# Mutating a nanobody against a Sphingobium PilZ domain protein

The target is a PilZ domain-containing protein from Sphingobium: MSYNEGDSPRSGGRDSMFLLAILRDVQGKELGKAIVRNLSATGMLAEGSFDLKRGDIVRFALGQAGELSGEVMRVEEGRCGIQFHREIDPAAARRRIGSRAPSAASPQTLKK

The starting nanobody, numbered sequentially along its chain: QVQLVESGGGLVQAGGSLRLSCAASGYTSSIQLMGWFRQAPGKEREGVAAMLVDSGTTLYADSVKGRFTISRDKGKNTVYLQMDSLKPEDTATYYCAALTLDYDYNNIYQWGQGTQVTVSS

The two are predicted to dock like this:
Amino acid sequence: MSYNEGDSPRSGGRDSMFLLAILRDVQGKELGKAIVRNLSATGMLAEGSFDLKRGDIVRFALGQAGELSGEVMRVEEGRCGIQFHREIDPAAARRRIGSRAPSAASPQTLKK
Amino acid sequence: QVQLVESGGGLVQAGGSLRLSCAASGYTSSIQLMGWFRQAPGKEREGVAAMLVDSGTTLYADSVKGRFTISRDKGKNTVYLQMDSLKPEDTATYYCAALTLDYDYNNIYQWGQGTQVTVSS
Repeated sequence: MSYNEGDSPRSGGRDSMFLLAILRDVQGKELGKAIVRNLSATGMLAEGSFDLKRGDIVRFALGQAGELSGEVMRVEEGRCGIQFHREIDPAAARRRIGSRAPSAASPQTLKK
Repeated sequence: QVQLVESGGGLVQAGGSLRLSCAASGYTSSIQLMGWFRQAPGKEREGVAAMLVDSGTTLYADSVKGRFTISRDKGKNTVYLQMDSLKPEDTATYYCAALTLDYDYNNIYQWGQGTQVTVSS
């Protein structure tokens, strides 16, 4: 089991921005919205109000890390620890997806 | 889409209190999270407090835990930041933020104009 511990800072200066994710079950039903904490390559803490149990499988999207799934490893008051089914780059999880077609009105769209 | 207007900033002595307000208007049903950020001169803007709209779950920066309280008036789409036991290092421009998600799940922020908080020693 490897998910983030405690309240210690885990990443660089971009952690000052809040990161929100929608947690869904394997059928796509929304389980709840979470503020993501203690994000690492292998897991995260999800803060929020959830009807989740240890062992539940959740799906979510995290920026450029894309669509992910993970297992609830621990449930505590107002939070749960989630272990990802694959490793990610935590910095990519905080980067915006820029795959939309460019707007006709703006030449400053994201580069591929 | 969403417009945010802050109020309640000002000058206060160390140890004092202020209460900030943020009124949201426009397409407020799209807001997933409301929160407060601050920026002091020469520093990066930092998150101070946030609240999930649906659940009311709150999150605070470690530097303000126990001193600041975020709350919400659902009927008026207004969030508040109660700031107690203020310190000179709390001096900053405070910004209200509303967070929405686009179809790629990008976190999209809308910002207020900011309100100045100055804490004198």

Every structure and binding effect here is a computational call from a predicted interface, not a measurement.

## 1. L101P

Binder L101, in CDR3, packs against target L20 and I22. Does L101P improve binding over the starting design, our first reference? No, the prediction is a regression. Proline keeps L20 but loses I22, and the binder shifts, probably because the short, rigid ring cannot match leucine's reach.

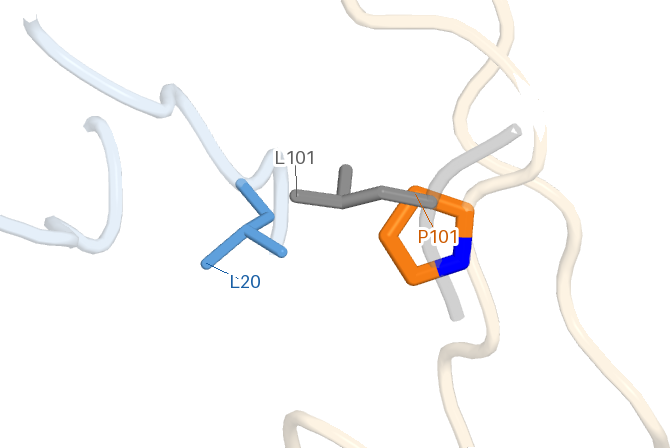
L101P near target L20, with the old side chain gray, the new one orange and target residues blue. Each close-up shows one of several predicted models, with close polar atoms joined by dashes; the text follows the consensus of the predictions, so the two can differ.

## 2. L59N+N106F+N107R

In CDR2, L59 touches target F18, I35 and R37. In CDR3, N106 and N107 hydrogen-bond to the backbones of target I97 and L20, respectively. What does L59N+N106F+N107R do to binding strength? Predicted strength decreases. N59 adds hydrogen bonds to target R37 and E47, but F106 cannot make asparagine's bond and R107 stops packing on L20. Those losses may outweigh the gains.

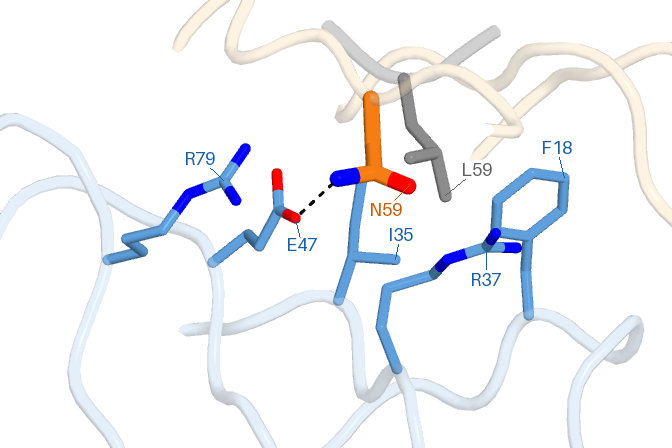
L59N with target F18, I35, R37 and E47.

## 3. Y105G

Y105, in CDR3, only grazes target R24. Is Y105G a good idea or a bad one? A bad one, as modelled binding drops. The binder shifts, and neighbors D104 and N106 lose their packing on target I97 and R96, respectively. Glycine's flexibility may unsettle the loop.

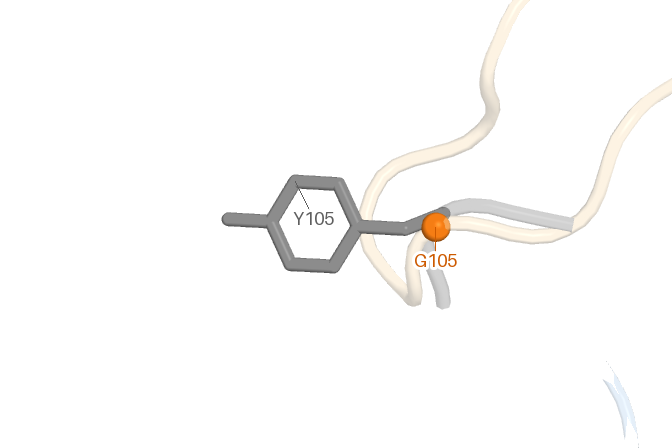
Y105G, with no target residue close enough to draw.

## 4. Y105M+I108L+Y109T

In CDR3, Y105 and I108 brush target R24 and R96, while Y109 packs on target M17 and hydrogen-bonds to the F18 backbone. Which binds more strongly, Y105M+I108L+Y109T or the reference? The reference is predicted to. M105 gains target I22 and L108 settles against R96, but T109 has no lasting contact, plausibly the main cost.

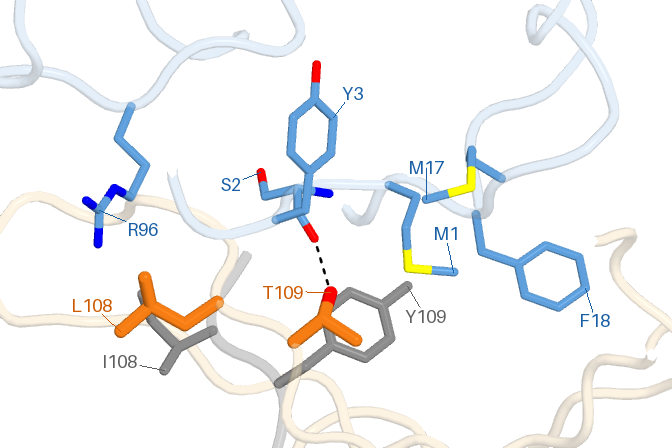
Y109T and I108L with target M17, F18 and R96.

## 5. L52T

CDR2's L52 rests on target L20 and I35. Which way does L52T move binding? Downward, in the prediction. Threonine keeps only I35, and binder L33 loses target F18. A smaller, more polar side chain seems to cover this hydrophobic patch poorly.

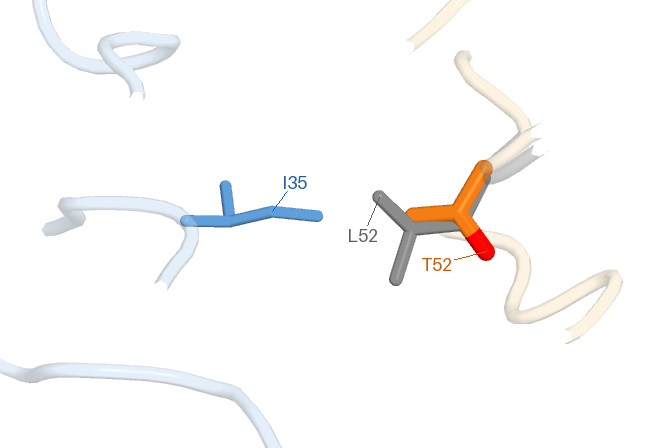
L52T beside target I35.

## 6. A50P+L52R+N106L

CDR2's A50 touches target F18, L52 covers L20 and I35, and N106 holds R96 and I97. Is A50P+L52R+N106L an improvement? No, it is a large predicted regression. No reliable bound structure emerges, so contacts cannot explain it. Proline in a strand, charge on a hydrophobic patch and a lost hydrogen-bonding group are all suspects.

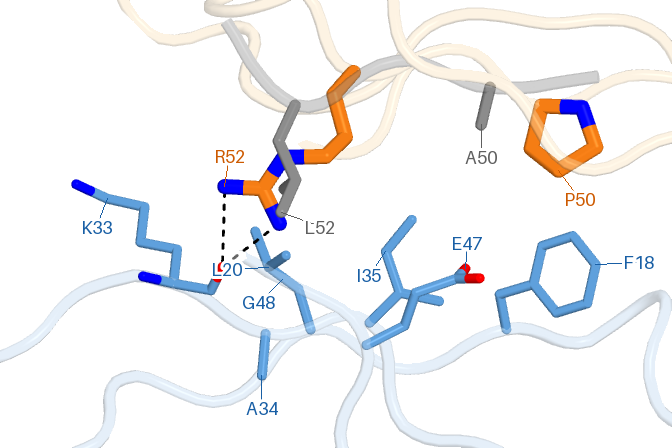
L52R and A50P with target F18, L20, K33 and I35.

## 7. L33N+L101S+D104N

CDR1's L33 packs on target F18, L20 and I35, while CDR3's L101 meets L20 and I22, and D104 meets I97. How does L33N+L101S+D104N affect binding? Computed strength falls sharply. The binder's placement is too uncertain to read contacts from, though making two interface leucines polar likely strips away hydrophobic packing.

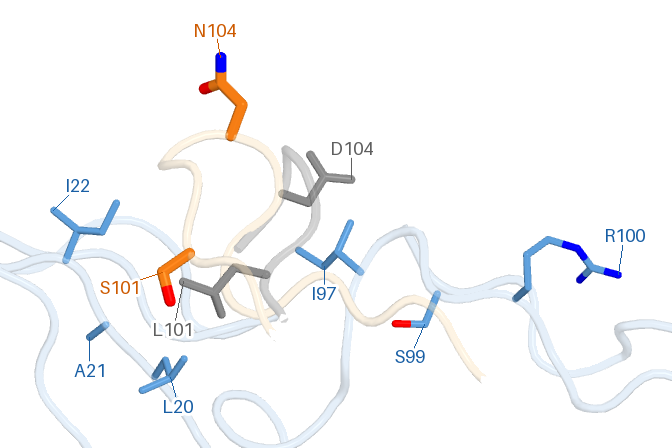
D104N and L101S with target L20, I22 and I97.

## 8. Y109K

Y109 lies against target M17 and bonds to the F18 backbone. Good idea or bad to try Y109K? Good, since predicted affinity rises, and this variant becomes the reference. Lysine packs on F18 and forms a salt bridge with target D7. The binder shifts, bringing its A97 and L99 onto F18 too. A long, positive side chain may suit a hydrophobic site with acidic residues nearby.

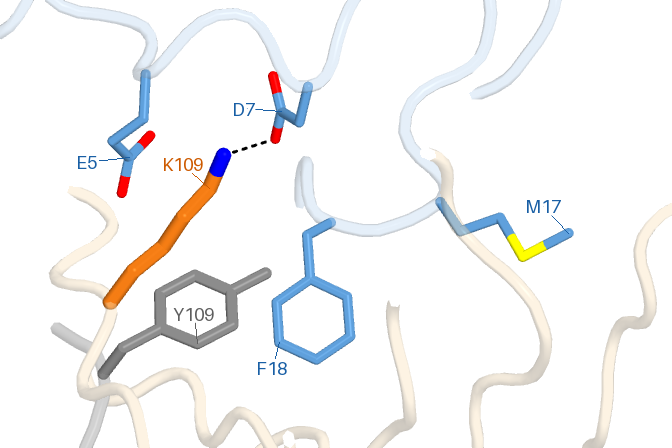
Y109K with target E5, D7, M17 and F18.

## 9. L52V+L99R+D102E

L52 now touches target K33 and I35. In CDR3, L99 covers target F18 and L20, and D102 makes no stable contact. How does L52V+L99R+D102E rank against the reference? The reference is expected to bind more strongly. V52 loses K33, and R99 gives up L20 while bonding to the F18 backbone. Thinner hydrophobic coverage is a likely cause.

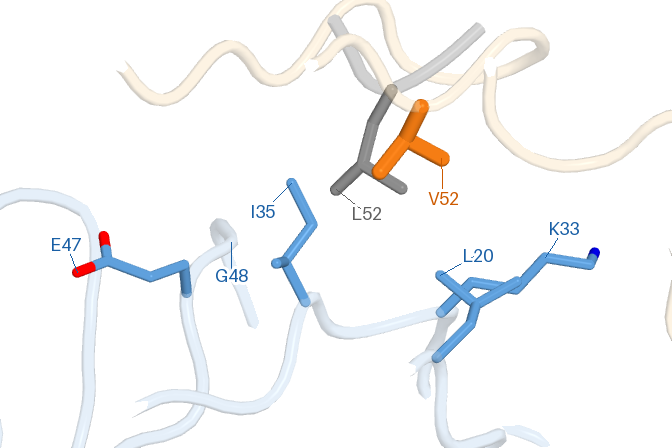
L52V with target L20, K33 and I35.

## 10. M34I

M34, in CDR1, scarcely reaches target F18. In which direction does M34I take binding? Predicted binding stays about level, so the reference stands. Isoleucine is just as distant, suggesting this side chain contributes little to the interface.

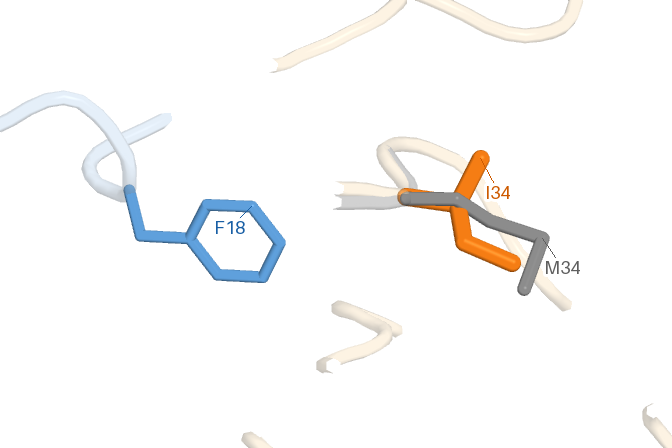
M34I near target F18.

## 11. L52I+Y103E+Y105E

L52 touches target K33 and I35. In CDR3, Y103 has no regular partner and Y105 now rests on target I22. Does L52I+Y103E+Y105E improve binding? Yes, it is a predicted improvement and the new reference. I52 adds target A34, while E105 keeps I22 and forms a salt bridge with R24. E103 stays out of contact. Better packing and charge pairing could both contribute.

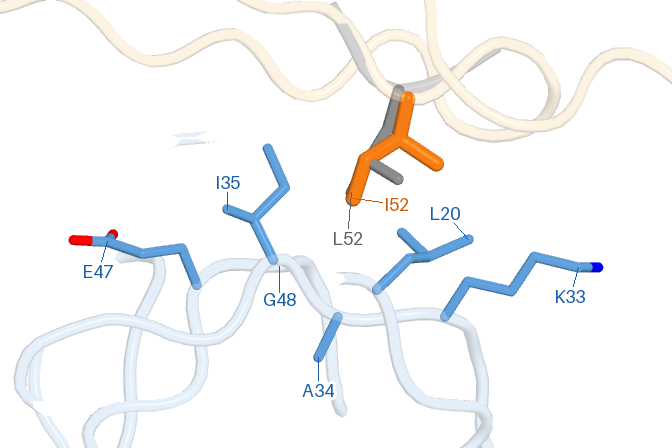
L52I with target L20, K33, A34 and I35.

## 12. I31F+Q32D+K109R

In CDR1, I31 has no consistent contact and Q32 touches target L20 and K33. K109 packs on target F18, bonds to its backbone and here pairs with D15. What is the impact of I31F+Q32D+K109R? Modelled binding strengthens, and all three mutations carry forward. D32 forms a salt bridge with K33, which binder L101 now also touches. R109 keeps both F18 contacts without a salt bridge, and F31 stays clear. The contacts single out no one cause.

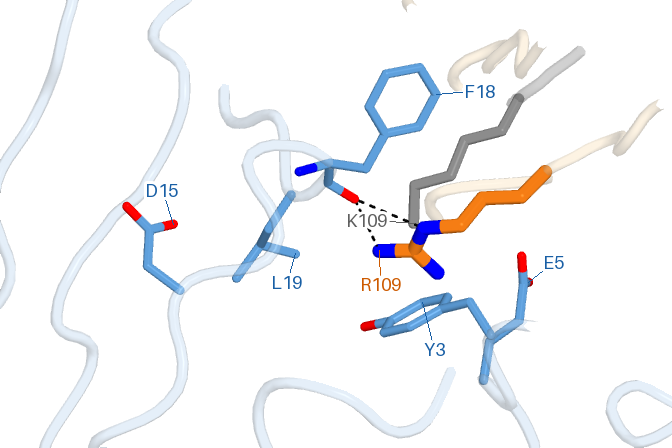
K109R with target D15, F18 and L19.

## 13. R109E

R109 holds target F18 through packing and a backbone hydrogen bond. Is R109E a good idea? No, predicted binding drops. Glutamate leaves F18 for a salt bridge with target R96, and as the binder shifts, its L99 loses target L20. The new charge pair apparently cannot replace the grip on F18.

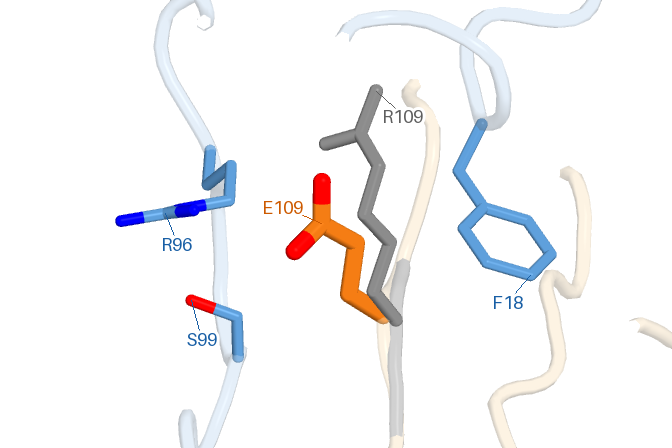
R109E with target F18 and R96.

## 14. L33F+L59D+N106D

L33 covers target F18, L20 and I35, L59 touches M17, I35, R37 and E47, and N106 holds R96 and I97. Which is stronger, L33F+L59D+N106D or the reference? The reference, by a wide predicted margin. The binder docks differently: F33 loses F18 and I35, and D106 hardly reaches I97. D59 pairs with R37 but sits near the like-charged E47. Any of these could hurt.

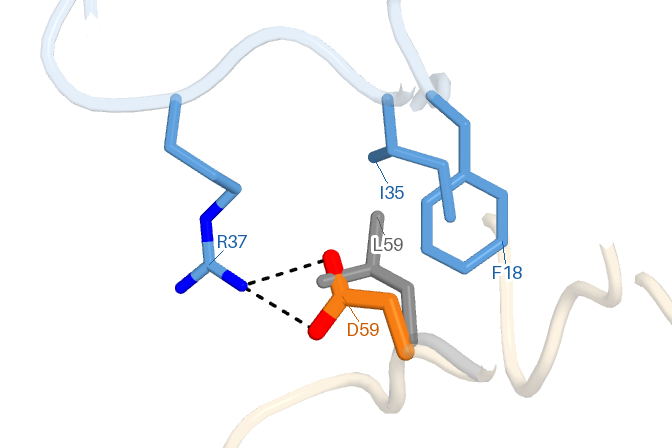
L59D with target F18, I35 and R37.

## 15. L33V+D102Q+I108D

L33 spans target F18, L20 and I35, D102 has no steady partner, and I108 leans on target R96. Where does L33V+D102Q+I108D send binding? Steeply downward, according to the model. D108 gains a salt bridge with R96, but V33 loses F18 and binder I52 slips off L20. Valine may be too short to fill this spot.

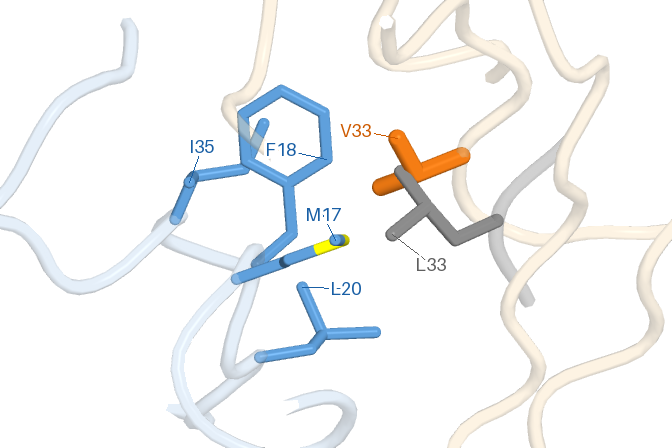
L33V with target F18, L20 and I35.

## 16. D32S

D32 packs on target K33 and forms a salt bridge with it. Is D32S an improvement? No, predicted binding is about the same, and D32 stays. Serine keeps the packing without the charge pair, so that bridge seems to be worth little.

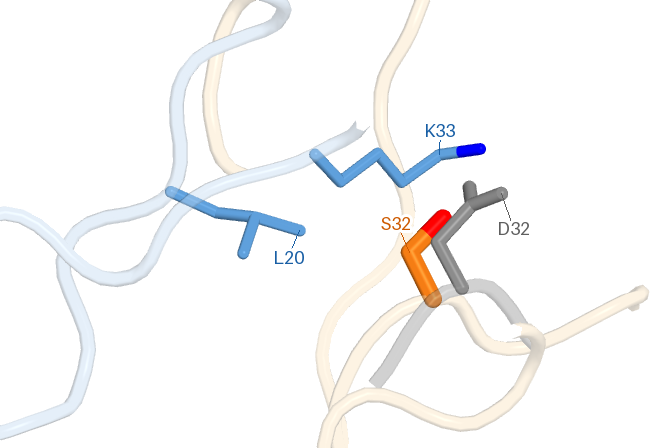
D32S with target L20 and K33.

## 17. L33V+L59M+N107L

L33 meets target F18, L20 and I35, and L59 meets M17, I35, R37 and E47. N107 packs on target L19 and L20 and bonds to the L20 backbone. What happens to binding with L33V+L59M+N107L? Its computed strength decreases greatly. V33 again loses F18, M59 trades M17 for F18, and L107 packs but cannot hydrogen-bond. The shorter residue at 33 and the missing bond are plausible causes.

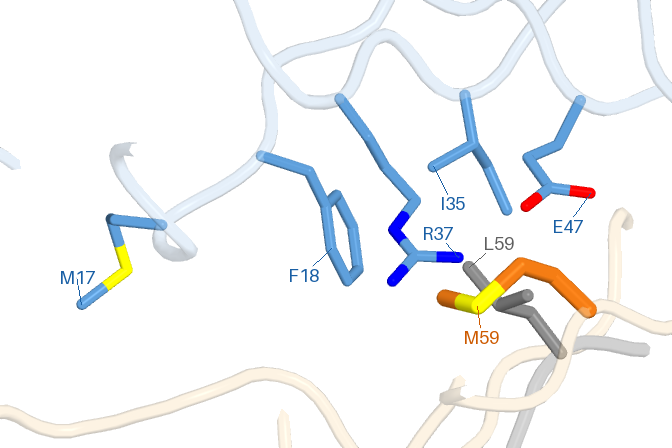
L59M with target M17, F18, I35 and R37.

## 18. I52L+E105N+R109Y

I52 now covers target L20, K33, A34 and I35, E105 engages I22 and R24, and R109 holds F18. Is I52L+E105N+R109Y a good move or a bad one? Bad, with a large drop in predicted binding. L52 loses L20 and A34, and N105 loses both partners. Y109 keeps F18, but binder N106 loses its bond to target I97. The cost is probably shared.

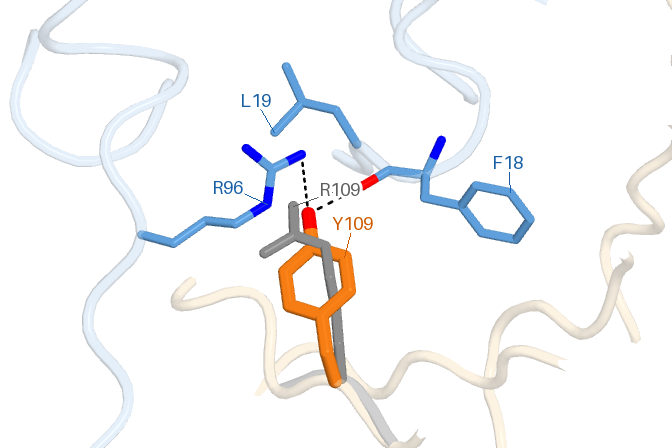
R109Y with target F18, L19 and R96.

## 19. I52V+L99F+D104R

I52 spans target L20 and K33 through I35, L99 covers F18 and L20, and D104 touches I97. How does I52V+L99F+D104R compare with the reference? The reference is predicted to bind far more strongly. R104 keeps I97, but V52 and F99 both lose L20, and binder L33 comes off F18. Hydrophobic character alone seems insufficient when the shape changes.

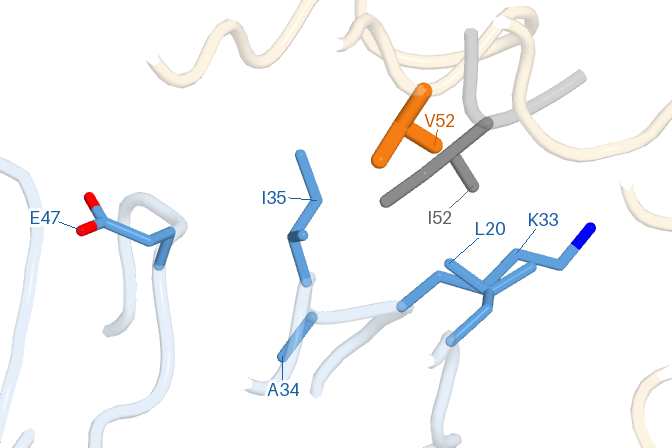
I52V with target L20, K33, A34 and I35.

## What this target wants

The best design is variant 12, which differs from the start by I31F+Q32D+L52I+Y103E+Y105E+Y109R and is predicted to bind far better, with a confidently modelled interface.

Its sequence: QVQLVESGGGLVQAGGSLRLSCAASGYTSSFDLMGWFRQAPGKEREGVAAMIVDSGTTLYADSVKGRFTISRDKGKNTVYLQMDSLKPEDTATYYCAALTLDEDENNIRQWGQGTQVTVSS

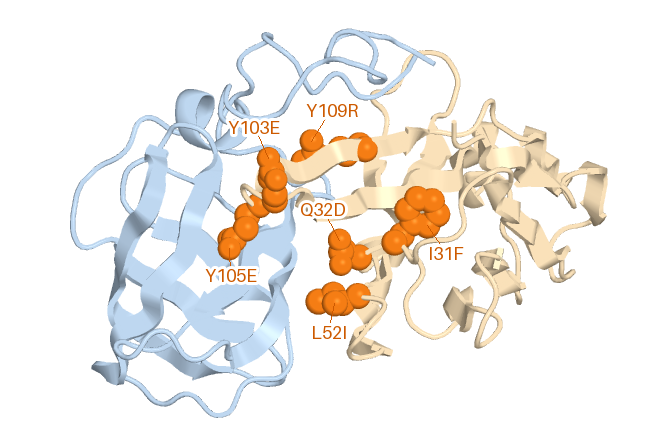
The final complex, with the target pale blue, the binder pale orange and side chains that differ from the start as orange spheres.

The predictions favor close aliphatic packing on the hydrophobic surface formed by target F18, L20, I22 and I35. The binder supplies it with leucines at 33, 59, 99 and 101 and isoleucine at 52. Of these positions, only 52 and 101 were mutated alone, so the case for the others is less direct.

Around that core, the favored designs keep binder N106 and N107, which hydrogen-bond to the target backbone at I97 and L20. Binder position 109 does best with a long, positive side chain, lysine or arginine, lying against target F18. Glutamate at binder 105 suits target R24, though it was never tested alone. Serine at binder 32 and isoleucine at 34 are tolerated.

The predictions argue against shrinking the core side chains or making them polar or bulkier, and against proline at 101, glycine at 105 and glutamate at 109. Above all, they discourage trading packing on target F18 or L20 for a new salt bridge.